Q: The target is a bacterial 2-keto-3-deoxy-L-rhamnonate aldolase.

Target sequence: MVCLKERLRNGEVLVGSWITLAHPAIAEIMARAGFDWLTIDLEHSVITIREAEELIRVIELCGVAPLVRVSANDPVQIKRVMDAGAHGVIVPMVNTPGEAADAVAAVQYPPAGRRGVGLARAQGYGTGFRPYLEWLRADAVVIVQVEHVDAVNCLEDILSLPGVDGYFIGPYDLSASMGLAGEFDHPEMVGVLERIKRAGEDFGKPGGLHVVEPDTSRLEECINQGFRFIAYSLDTRMLDNACRTGLLAVRESGAGREG

Starting binder: DRRRDFFERVLRDMIAIDIDDLPEEAKKSAEEAKKELREILEILENLDPNLSEEERRQVIVSLIRRVEDAIWDRMYEGGVKQAEKKLERKRR

Co-folded model of the target and the binder:
């Protein structure tokens, strides 16, 4: 099986999504849909690490790469989700090369990092330890979020850092940090997004952003713009959209208006 | 050449990493990795100034990947040996 890191390095278009509802059926449904990766979001949900481990298990058994967006650049949380079997992490608000190095160090064992060694699910509870060491060296993924102008000011130092595999843009927070909250069409925002994309190309570190609504036109647009690591919607928005679309269609057809 | 300058800084920082706490075998592997980092710095210092922008980008990306693959292999070997040593202590 070609790992996520190799696919990133090859410049493949990788379409994933977010899970914020901590039920294994959600993870199974989405994993069987054929996403390239699925990220369990600990930053903007109430999902616990125990629940995350169960979701990681389901996603992995379905043959999809399970990632976790950690709630902060916290080595303890990163260690716990990696020990649960996450194939990598998305780390929010990485604004300096030191913070990027900290994220890498939280994933990797010494001397490449500072993560403590455990015998958890990732290591087969012990019996999978040597395969895990080889996998961790070769395949674990670290994605940094670029969502503050401070990160843009350090962009090349962050993206040239060995061990950073790619980026994920937080456009709203980025725009807010520039005094342009929500003004995504502003020339300065457009310029910054192009600068981030160019820096990623310059150092061989692909990335992308989140298409929040399940809008295939917007997904195609992101791909055409050169983004390669794209989140298509999330569990709650896809569910809400599917429910409302069907009901709206019935109401507009008049099939219940007889009176 | 901003790409070269940033990458050179990263390489120098990696060479400066203190490895004195590593077990002797891992320390030897890390010292060999540092030697390779210095070789890569020399390649960067001697880049043909007539390379096109695309050629420069490809060289820099390939060197970054060489660092990632080669450095992690040997520093990671040290990490593997530290992890195995820690595991043996947990079994006792």
């Amino acid at each position: 099986m070609v790992c996520l890191k190799e696919r990133l390095r090859n410049g493949e278009v990788l379409v994933g999504s977010w899970i914020t509802l901590a039920h294994p059926a959600i993870a199974e449904i989405m994993a069987r849909a054929g996403f390239d990766w699925l990220t369990i979001d600990l930053e903007h949900s109430v999902i616990t690490i125990r629940e995350a481990e169960e979701l990681i298990r389901v996603i992995e058994l379905c043959g999809v790469a399970p990632l976790v967006r950690v709630s902060a650049n916290d080595p303890v949380q990163i260690k716990r989700v990696m020990d649960a079997g996450a194939h990598g992490v998305i780390v929010p608000m990485v604004n300096t090369p030191g913070e990027a190095a900290d994220a890498v160090a939280a994933v990797q064992y010494p001397p490449a990092g500072r993560r403590g060694v455990g015998l958890a699910r990732a290591q087969g509870y012990g019996t999978g330890f040597r395969p895990y060491l080889e996998w961790l060296r070769a395949d674990a993924v670290v994605i940094v979020q670029v969502e503050h102008v401070d990160a843009v000011n350090c962009l090349e130092d962050i993206l040239s850092l060995p061990g950073v595999d790619g980026y994920f843009i937080g456009p709203y927070d980025l725009s807010a940090s520039m005094g342009l909250a929500g003004e995504f069409d502003h020339p300065e925002m457009v310029g910054v997004l192009e600068r981030i994309k160019r820096a990623g190309e310059d150092f061989g570190k692909p990335g992308g952003l989140h298409v929040v609504e399940p809008d295939t036109s917007r997904l195609e647009e992101c791909i055409n713009q050169g983004f390669r690591f794209i989140a298509y919607s999330l569990d709650t928005r896809m569910l809400d959209n599917a429910c409302r679309t069907g009901l709206l269609a019935v109401r507009e057809s008049g099939a219940g208006r007889e009176g | 050449d901003r790409r070269r300058d940033f990458f050179e800084r990263v390489l120098r920082d990696m060479i400066a990493i203190d490895i004195d706490d590593l077990p002797e075998e891992a320390k030897k592997s890390a010292e060999e990795a540092k030697k390779e980092l210095r070789e890569i710095l020399e390649i960067l210092e001697n880049l043909d100034p007539n390379l096109s922008e695309e050629e420069r980008r490809q060289v820099i990306v390939s060197l970054i990947r060489r660092v990632e693959d080669a450095i992690w292999d040997r520093m990671y070997e040290g990490g593997v040996k530290q992890a195995e040593k820690k595991l043996e202590r947990k079994r006792r």

A: All structures and binding effects here are computed; none of these binders has been made or measured.

Q: In the first round, how does binding shift, if at all, with Arg3Lys and Ile64Val?

A: It is predicted to stay about the same. Lysine keeps the positive charge on the binder's first helix, pairing with target Asp202 and resting against Phe203 as arginine does. On the third helix, the shorter Val64 only grazes Phe203, but binder Ile60 now meets that ring, perhaps compensating. The starting design remains the current lead.

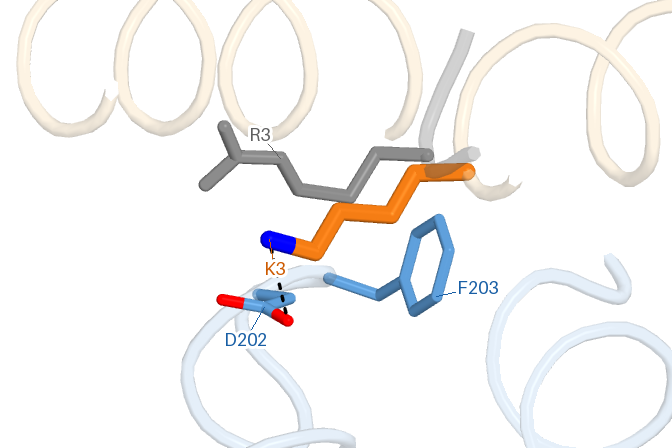
Arg3Lys beside target Asp202 and Phe203, with the old side chain gray, the new one orange and target residues blue. Each close-up shows one of several predicted models, with close polar atoms joined by dashes; the text follows the consensus of the predictions, so the two can differ.

Q: What is the expected effect of Val61Lys with Ala83Phe?

A: They are expected to diminish binding greatly. Binder Val61 lies against target Phe203 and Gly204, and Ala83 against Val117 and Phe129. A charge at the first site or a bulky ring at the second may fit badly, but the variant cannot be placed reliably, so its contacts are unknown.

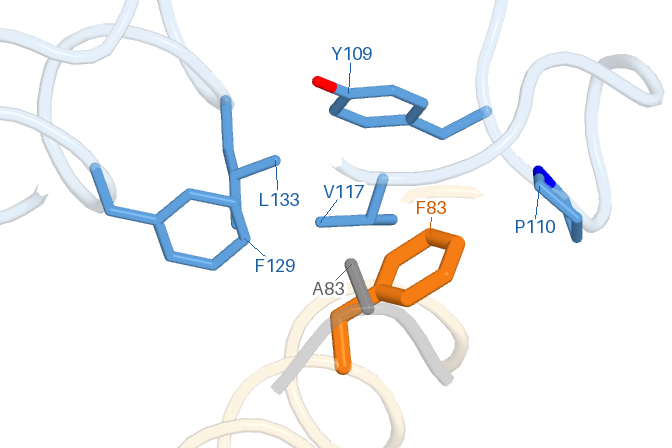
Ala83Phe near target Val117, Phe129 and Leu133.

Q: Would Arg57Leu with Gln82Ser be a gain or a loss?

A: A large predicted loss, with no dependable bound structure. Binder Arg57 hydrogen-bonds to the backbone of target Glu201 and leans on Asp202. Leucine's side chain cannot make that bond, a plausible cost. Binder Gln82 only brushes target Pro110 and Pro111, though its mutation may also contribute.

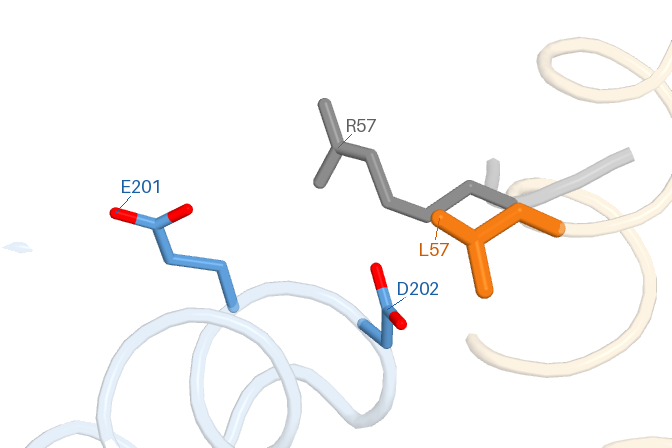
Arg57Leu beside target Glu201 and Asp202.

Q: What follows from Glu68Asp with Lys86Arg?

A: Decline, and a steep one in the prediction. Binder Glu68 forms salt bridges with target Arg9 and Lys205 and hydrogen-bonds to the Gly163 backbone. Aspartate keeps the charge but may not reach as far. Binder Lys86 scarcely meets target Val117. The variant's placement is too uncertain to test this explanation.

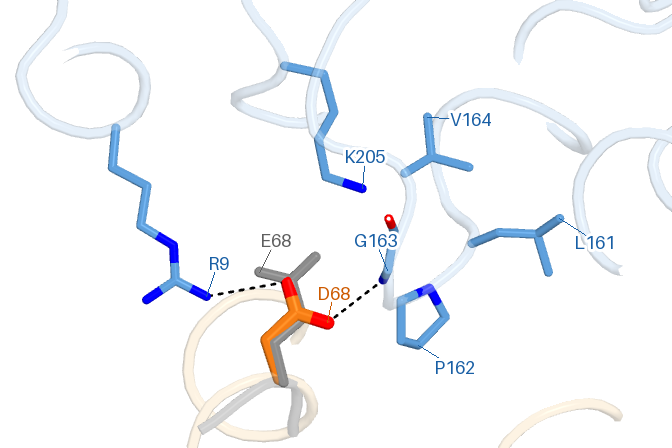
Glu68Asp among target Arg9, Gly163 and Lys205.

Q: Would the binder bind better or worse after Met14Trp and Arg57His?

A: Much worse, the prediction suggests, and its position becomes uncertain. Binder Met14 rests on target Pro162, where rigid tryptophan may be too large. Histidine at 57 is shorter than arginine and mostly uncharged, so it may suit target Glu201 and Asp202 less well.

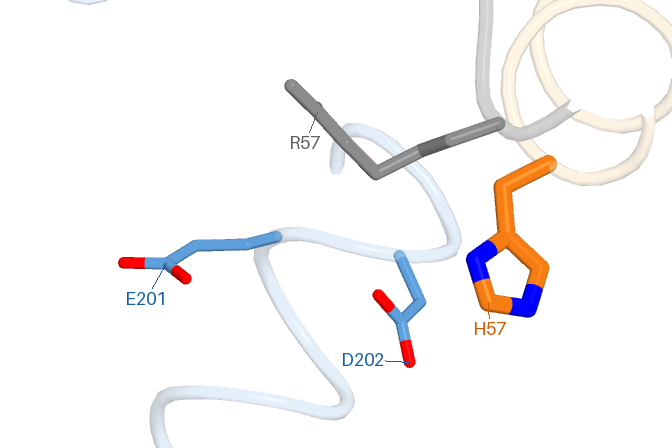
Arg57His beside target Glu201 and Asp202.

Q: How does binding shift with Arg3Thr and Arg65Gln?

A: It shifts downward in the prediction. Threonine gives up binder Arg3's salt bridge with target Asp202. Binder Arg65 lies along target Arg9 and hydrogen-bonds to its backbone despite their like charges. Glutamine should ease that repulsion, yet the pair yields no trustworthy arrangement.

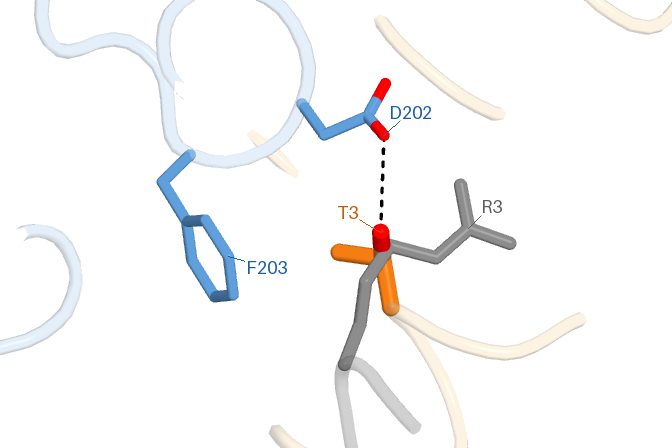
Arg3Thr beside target Asp202 and Phe203.

Q: What should I expect from Phe6Arg with Arg65Gln?

A: They are expected to diminish binding. Binder Phe6 sits against target Glu156 and Asp157, so arginine looks complementary, but no clear binding mode emerges. Gln65 is shared with the previous round, making it a suspect without proving it responsible.

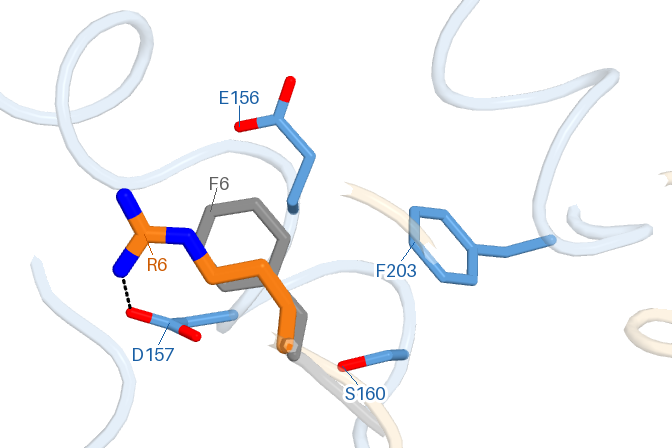
Phe6Arg near target Glu156 and Asp157.

Q: Are Arg65Thr and Asp73Gly a gain or a loss?

A: A heavy predicted loss, with the docking unresolved. Threonine has less length to lay along target Arg9. Glycine removes binder Asp73's salt bridge with target Arg137, and both new residues tend to weaken helices, so the third helix itself may suffer.

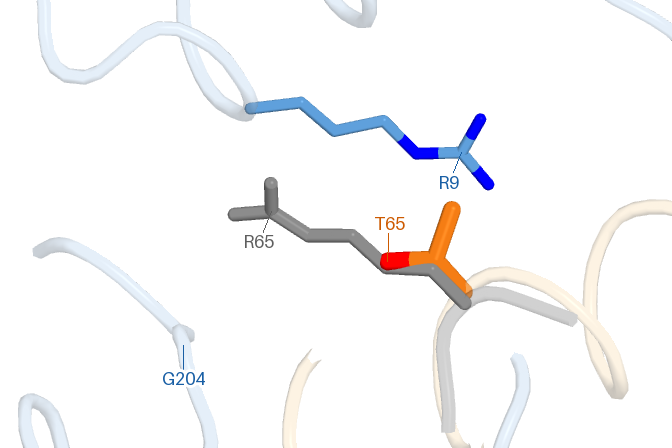
Arg65Thr near target Arg9 and Gly204.

Q: A verdict on Arg57Tyr with Asp69Glu?

A: Decline, as modelled. Tyrosine removes the positive charge facing target Glu201 and Asp202, while glutamate lengthens the binder side chain that pairs with target Arg9. The new contacts cannot be established. Every replacement of Arg57 so far sheds its charge and fares poorly, though always alongside another mutation.

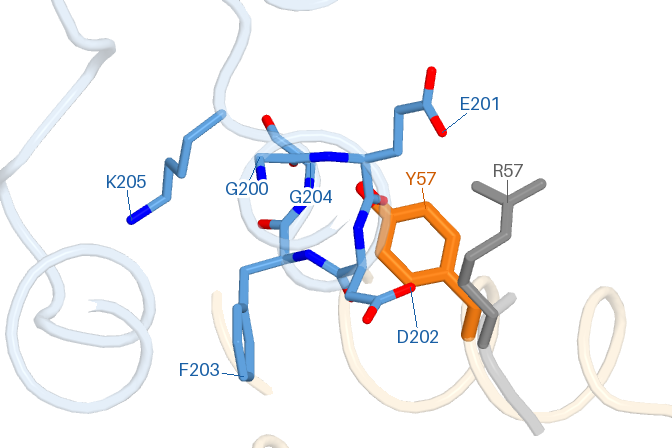
Arg57Tyr laid onto the earlier design's pose, near target Glu201, Asp202 and Phe203.

Q: Better or worse after Arg2Glu and Ile64Leu?

A: Worse, by prediction, with no settled placement. Binder Arg2 pairs with target Glu156, so reversing its charge could create repulsion, even while relieving that from target Arg195. Leu64 stays hydrophobic but presents a different shape to target Phe203.

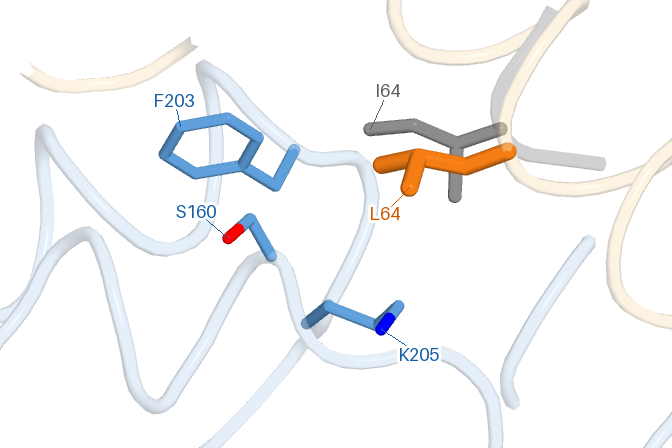
Ile64Leu near target Ser160, Phe203 and Lys205.

Q: Which way does binding shift with Phe6Leu and Val10Leu?

A: Sharply downward, the prediction says. Leu6 would still put a sizeable hydrophobic group by target Glu156 and Asp157, while Leu10 adds bulk where valine meets target Leu161 and Pro162. Crowding is possible, but there is no credible complex to confirm it. The starting design is still the current lead.

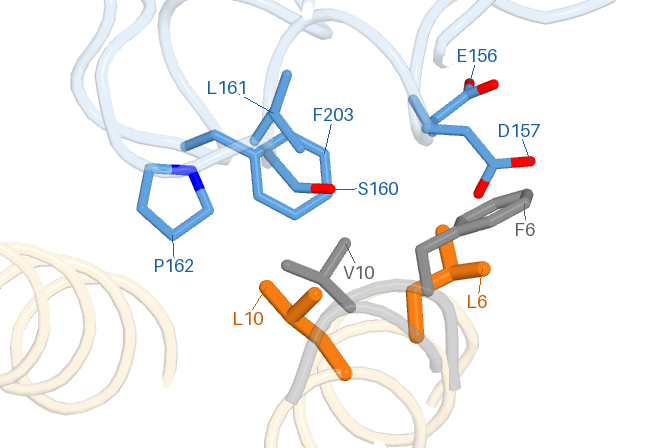
Phe6Leu and Val10Leu near target Glu156, Asp157, Leu161 and Pro162.

Q: What is the expected effect of Phe6Ala with Trp72Leu?

A: They are expected to enhance binding greatly. Ala6 still touches target Glu156 and Asp157, and Leu72 keeps tryptophan's contact with Gln108 while adding Arg137. Binder Phe7 now meets target Pro162, Val10 trades Pro162 for Asp157, and Ile60 reaches Phe203. Smaller side chains may let the helices settle better, outweighing the lost salt bridges from binder Arg3 to Asp202 and Glu68 to Lys205. This becomes the current lead.

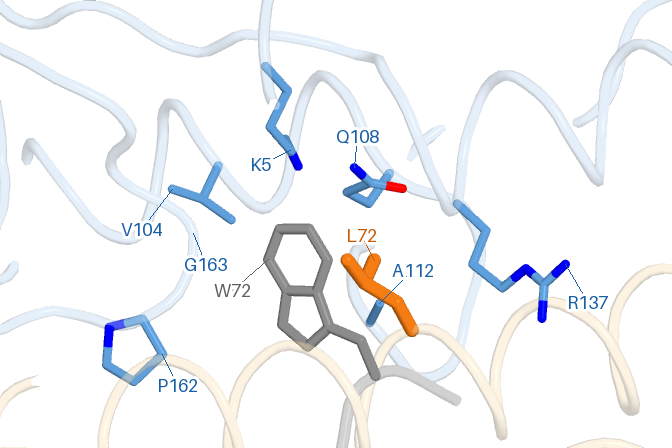
Trp72Leu near target Gln108 and Arg137.

Q: Would Ala6Phe with Val61Ile be a gain or a loss?

A: A large predicted loss. The restored ring contacts target Pro97, Asp157 and Leu161, while binder Phe7 leaves Pro162 and Val10 leaves Asp157 and Leu161. Ile61 adds contact with target Asp202. The salt bridges just lost return without rescuing the design, which suggests the first helix's fit matters more.

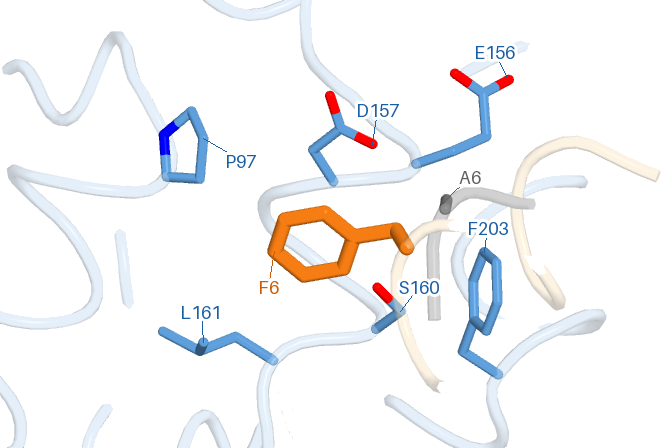
Ala6Phe near target Pro97, Asp157 and Leu161.

Q: What comes of Val61Ile with Ile71Leu?

A: Improvement, as computed. Ile61 keeps valine's contacts with target Phe203 and Gly204 and extends to Asp202, while Leu71 touches Ala112 as isoleucine does. Binder Arg57 gains a salt bridge with Asp202 and Arg74 meets target Pro111, although Arg57 and Arg65 lose their backbone hydrogen bonds. Neither mutation earns sole credit, but Ile61's presence here points to Phe6 as the previous round's problem. Both join the current lead.

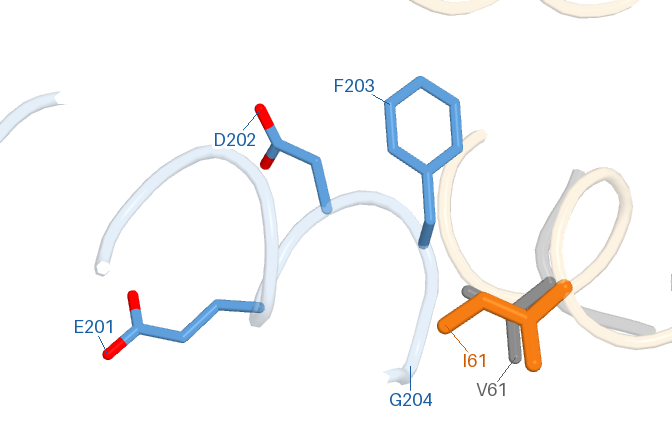
Val61Ile beside target Asp202, Phe203 and Gly204.

Q: Would binding be better or worse after Arg65Met and Asp73Tyr?

A: Far worse, in the prediction. Met65 still lies along target Arg9, now without repulsion, but Tyr73 hardly reaches target Arg137, and aspartate's salt bridge is gone. Binder Phe7 and Ile64 also leave target Pro162. As with Gly73, losing the acid is a plausible cause, though position 65 changes both times.

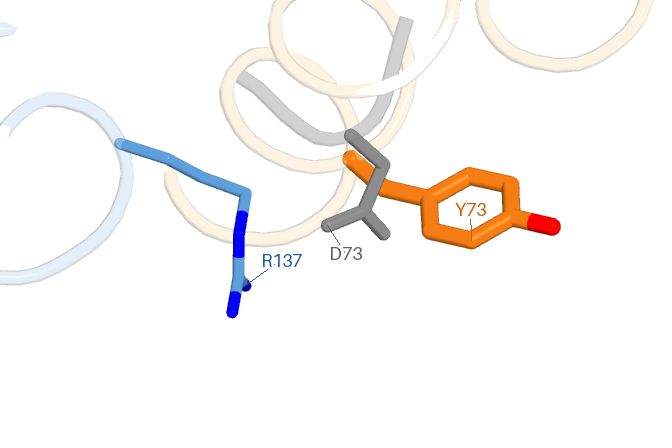
Asp73Tyr beside target Arg137.

Q: How does binding shift with Arg65Glu and Tyr76Phe?

A: The predicted shift is downward. Glu65 might be expected to attract target Arg9, yet it makes only glancing contact. Phe76, lacking tyrosine's hydroxyl, keeps target Leu133 and Glu134 but loses Arg137. Binder Arg57 also swaps its Asp202 salt bridge for the Glu201 backbone bond. A complementary charge alone does not seem to secure a contact.

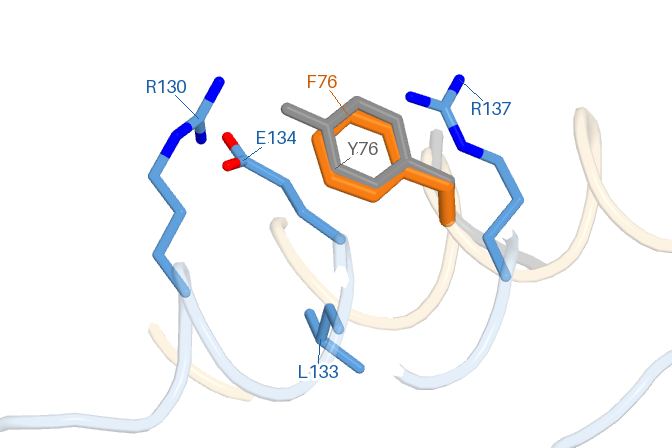
Tyr76Phe near target Leu133, Glu134 and Arg137.

Q: What is expected from Arg9Lys with Met75Val in the binder?

A: They are expected to diminish binding greatly. Binder Arg9 pairs with target Asp157, whereas lysine holds no lasting contact. Met75 spreads across target Gln108, Tyr109, Pro110, Ala112, Leu136 and Arg137, but short, branched valine retains only Tyr109 and Ala112. Binder Phe7 again leaves target Pro162. Either mutation could account for the drop.

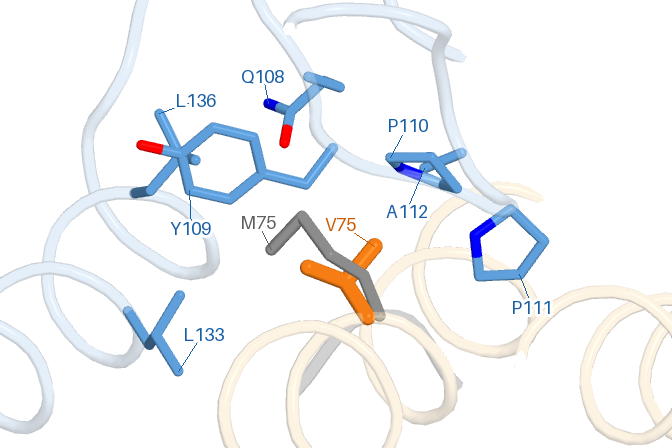
Met75Val near target Tyr109, Pro110, Ala112 and Leu136.

Q: Which design comes out best overall?

A: The one carrying Phe6Ala, Val61Ile, Ile71Leu and Trp72Leu. It is predicted to bind far better than the start, with a confidently modelled interface.

Final binder: DRRRDAFERVLRDMIAIDIDDLPEEAKKSAEEAKKELREILEILENLDPNLSEEERRQVIISLIRRVEDALLDRMYEGGVKQAEKKLERKRR

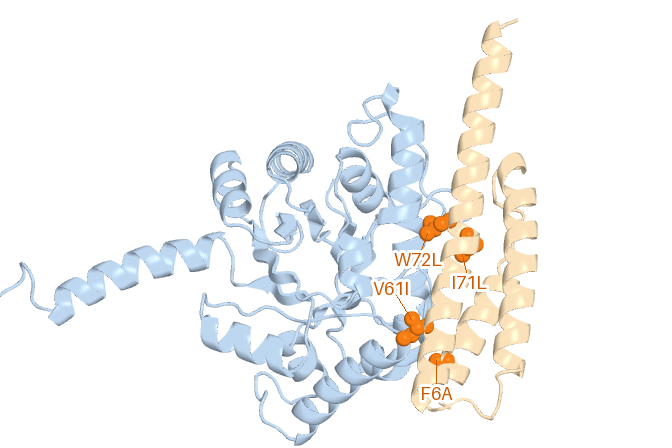
The final complex, with the target pale blue, the binder pale orange and side chains differing from the start as orange spheres.

Q: What does this target want from a binder?

A: The predictions favor close hydrophobic packing bordered by charge pairs, though paired mutations leave individual preferences as inferences. On the first helix, they favor small Ala6, with Phe7 and Met14 on target Pro162 and Val10 on Leu161. On the third, they favor aliphatic residues at 60, 61 and 64 around target Phe203, leucines at 71 and 72 by Ala112 and Gln108, long, flexible Met75 between the Gln108 loop and Leu136, and Tyr76 reaching Arg137.

They also favor binder arginines at 2, 9 and 57 facing target Glu156, Asp157 and Asp202, with Glu68 facing target Lys5 and Arg9, and Asp73 facing Arg137. Binder Arg65 seems worth keeping despite its like-charged neighbor. The changes to avoid appear to be bulk at 6, shorter side chains at 68 or 75, lost charge at 57 or 73, and anything that draws Phe7 away from target Pro162.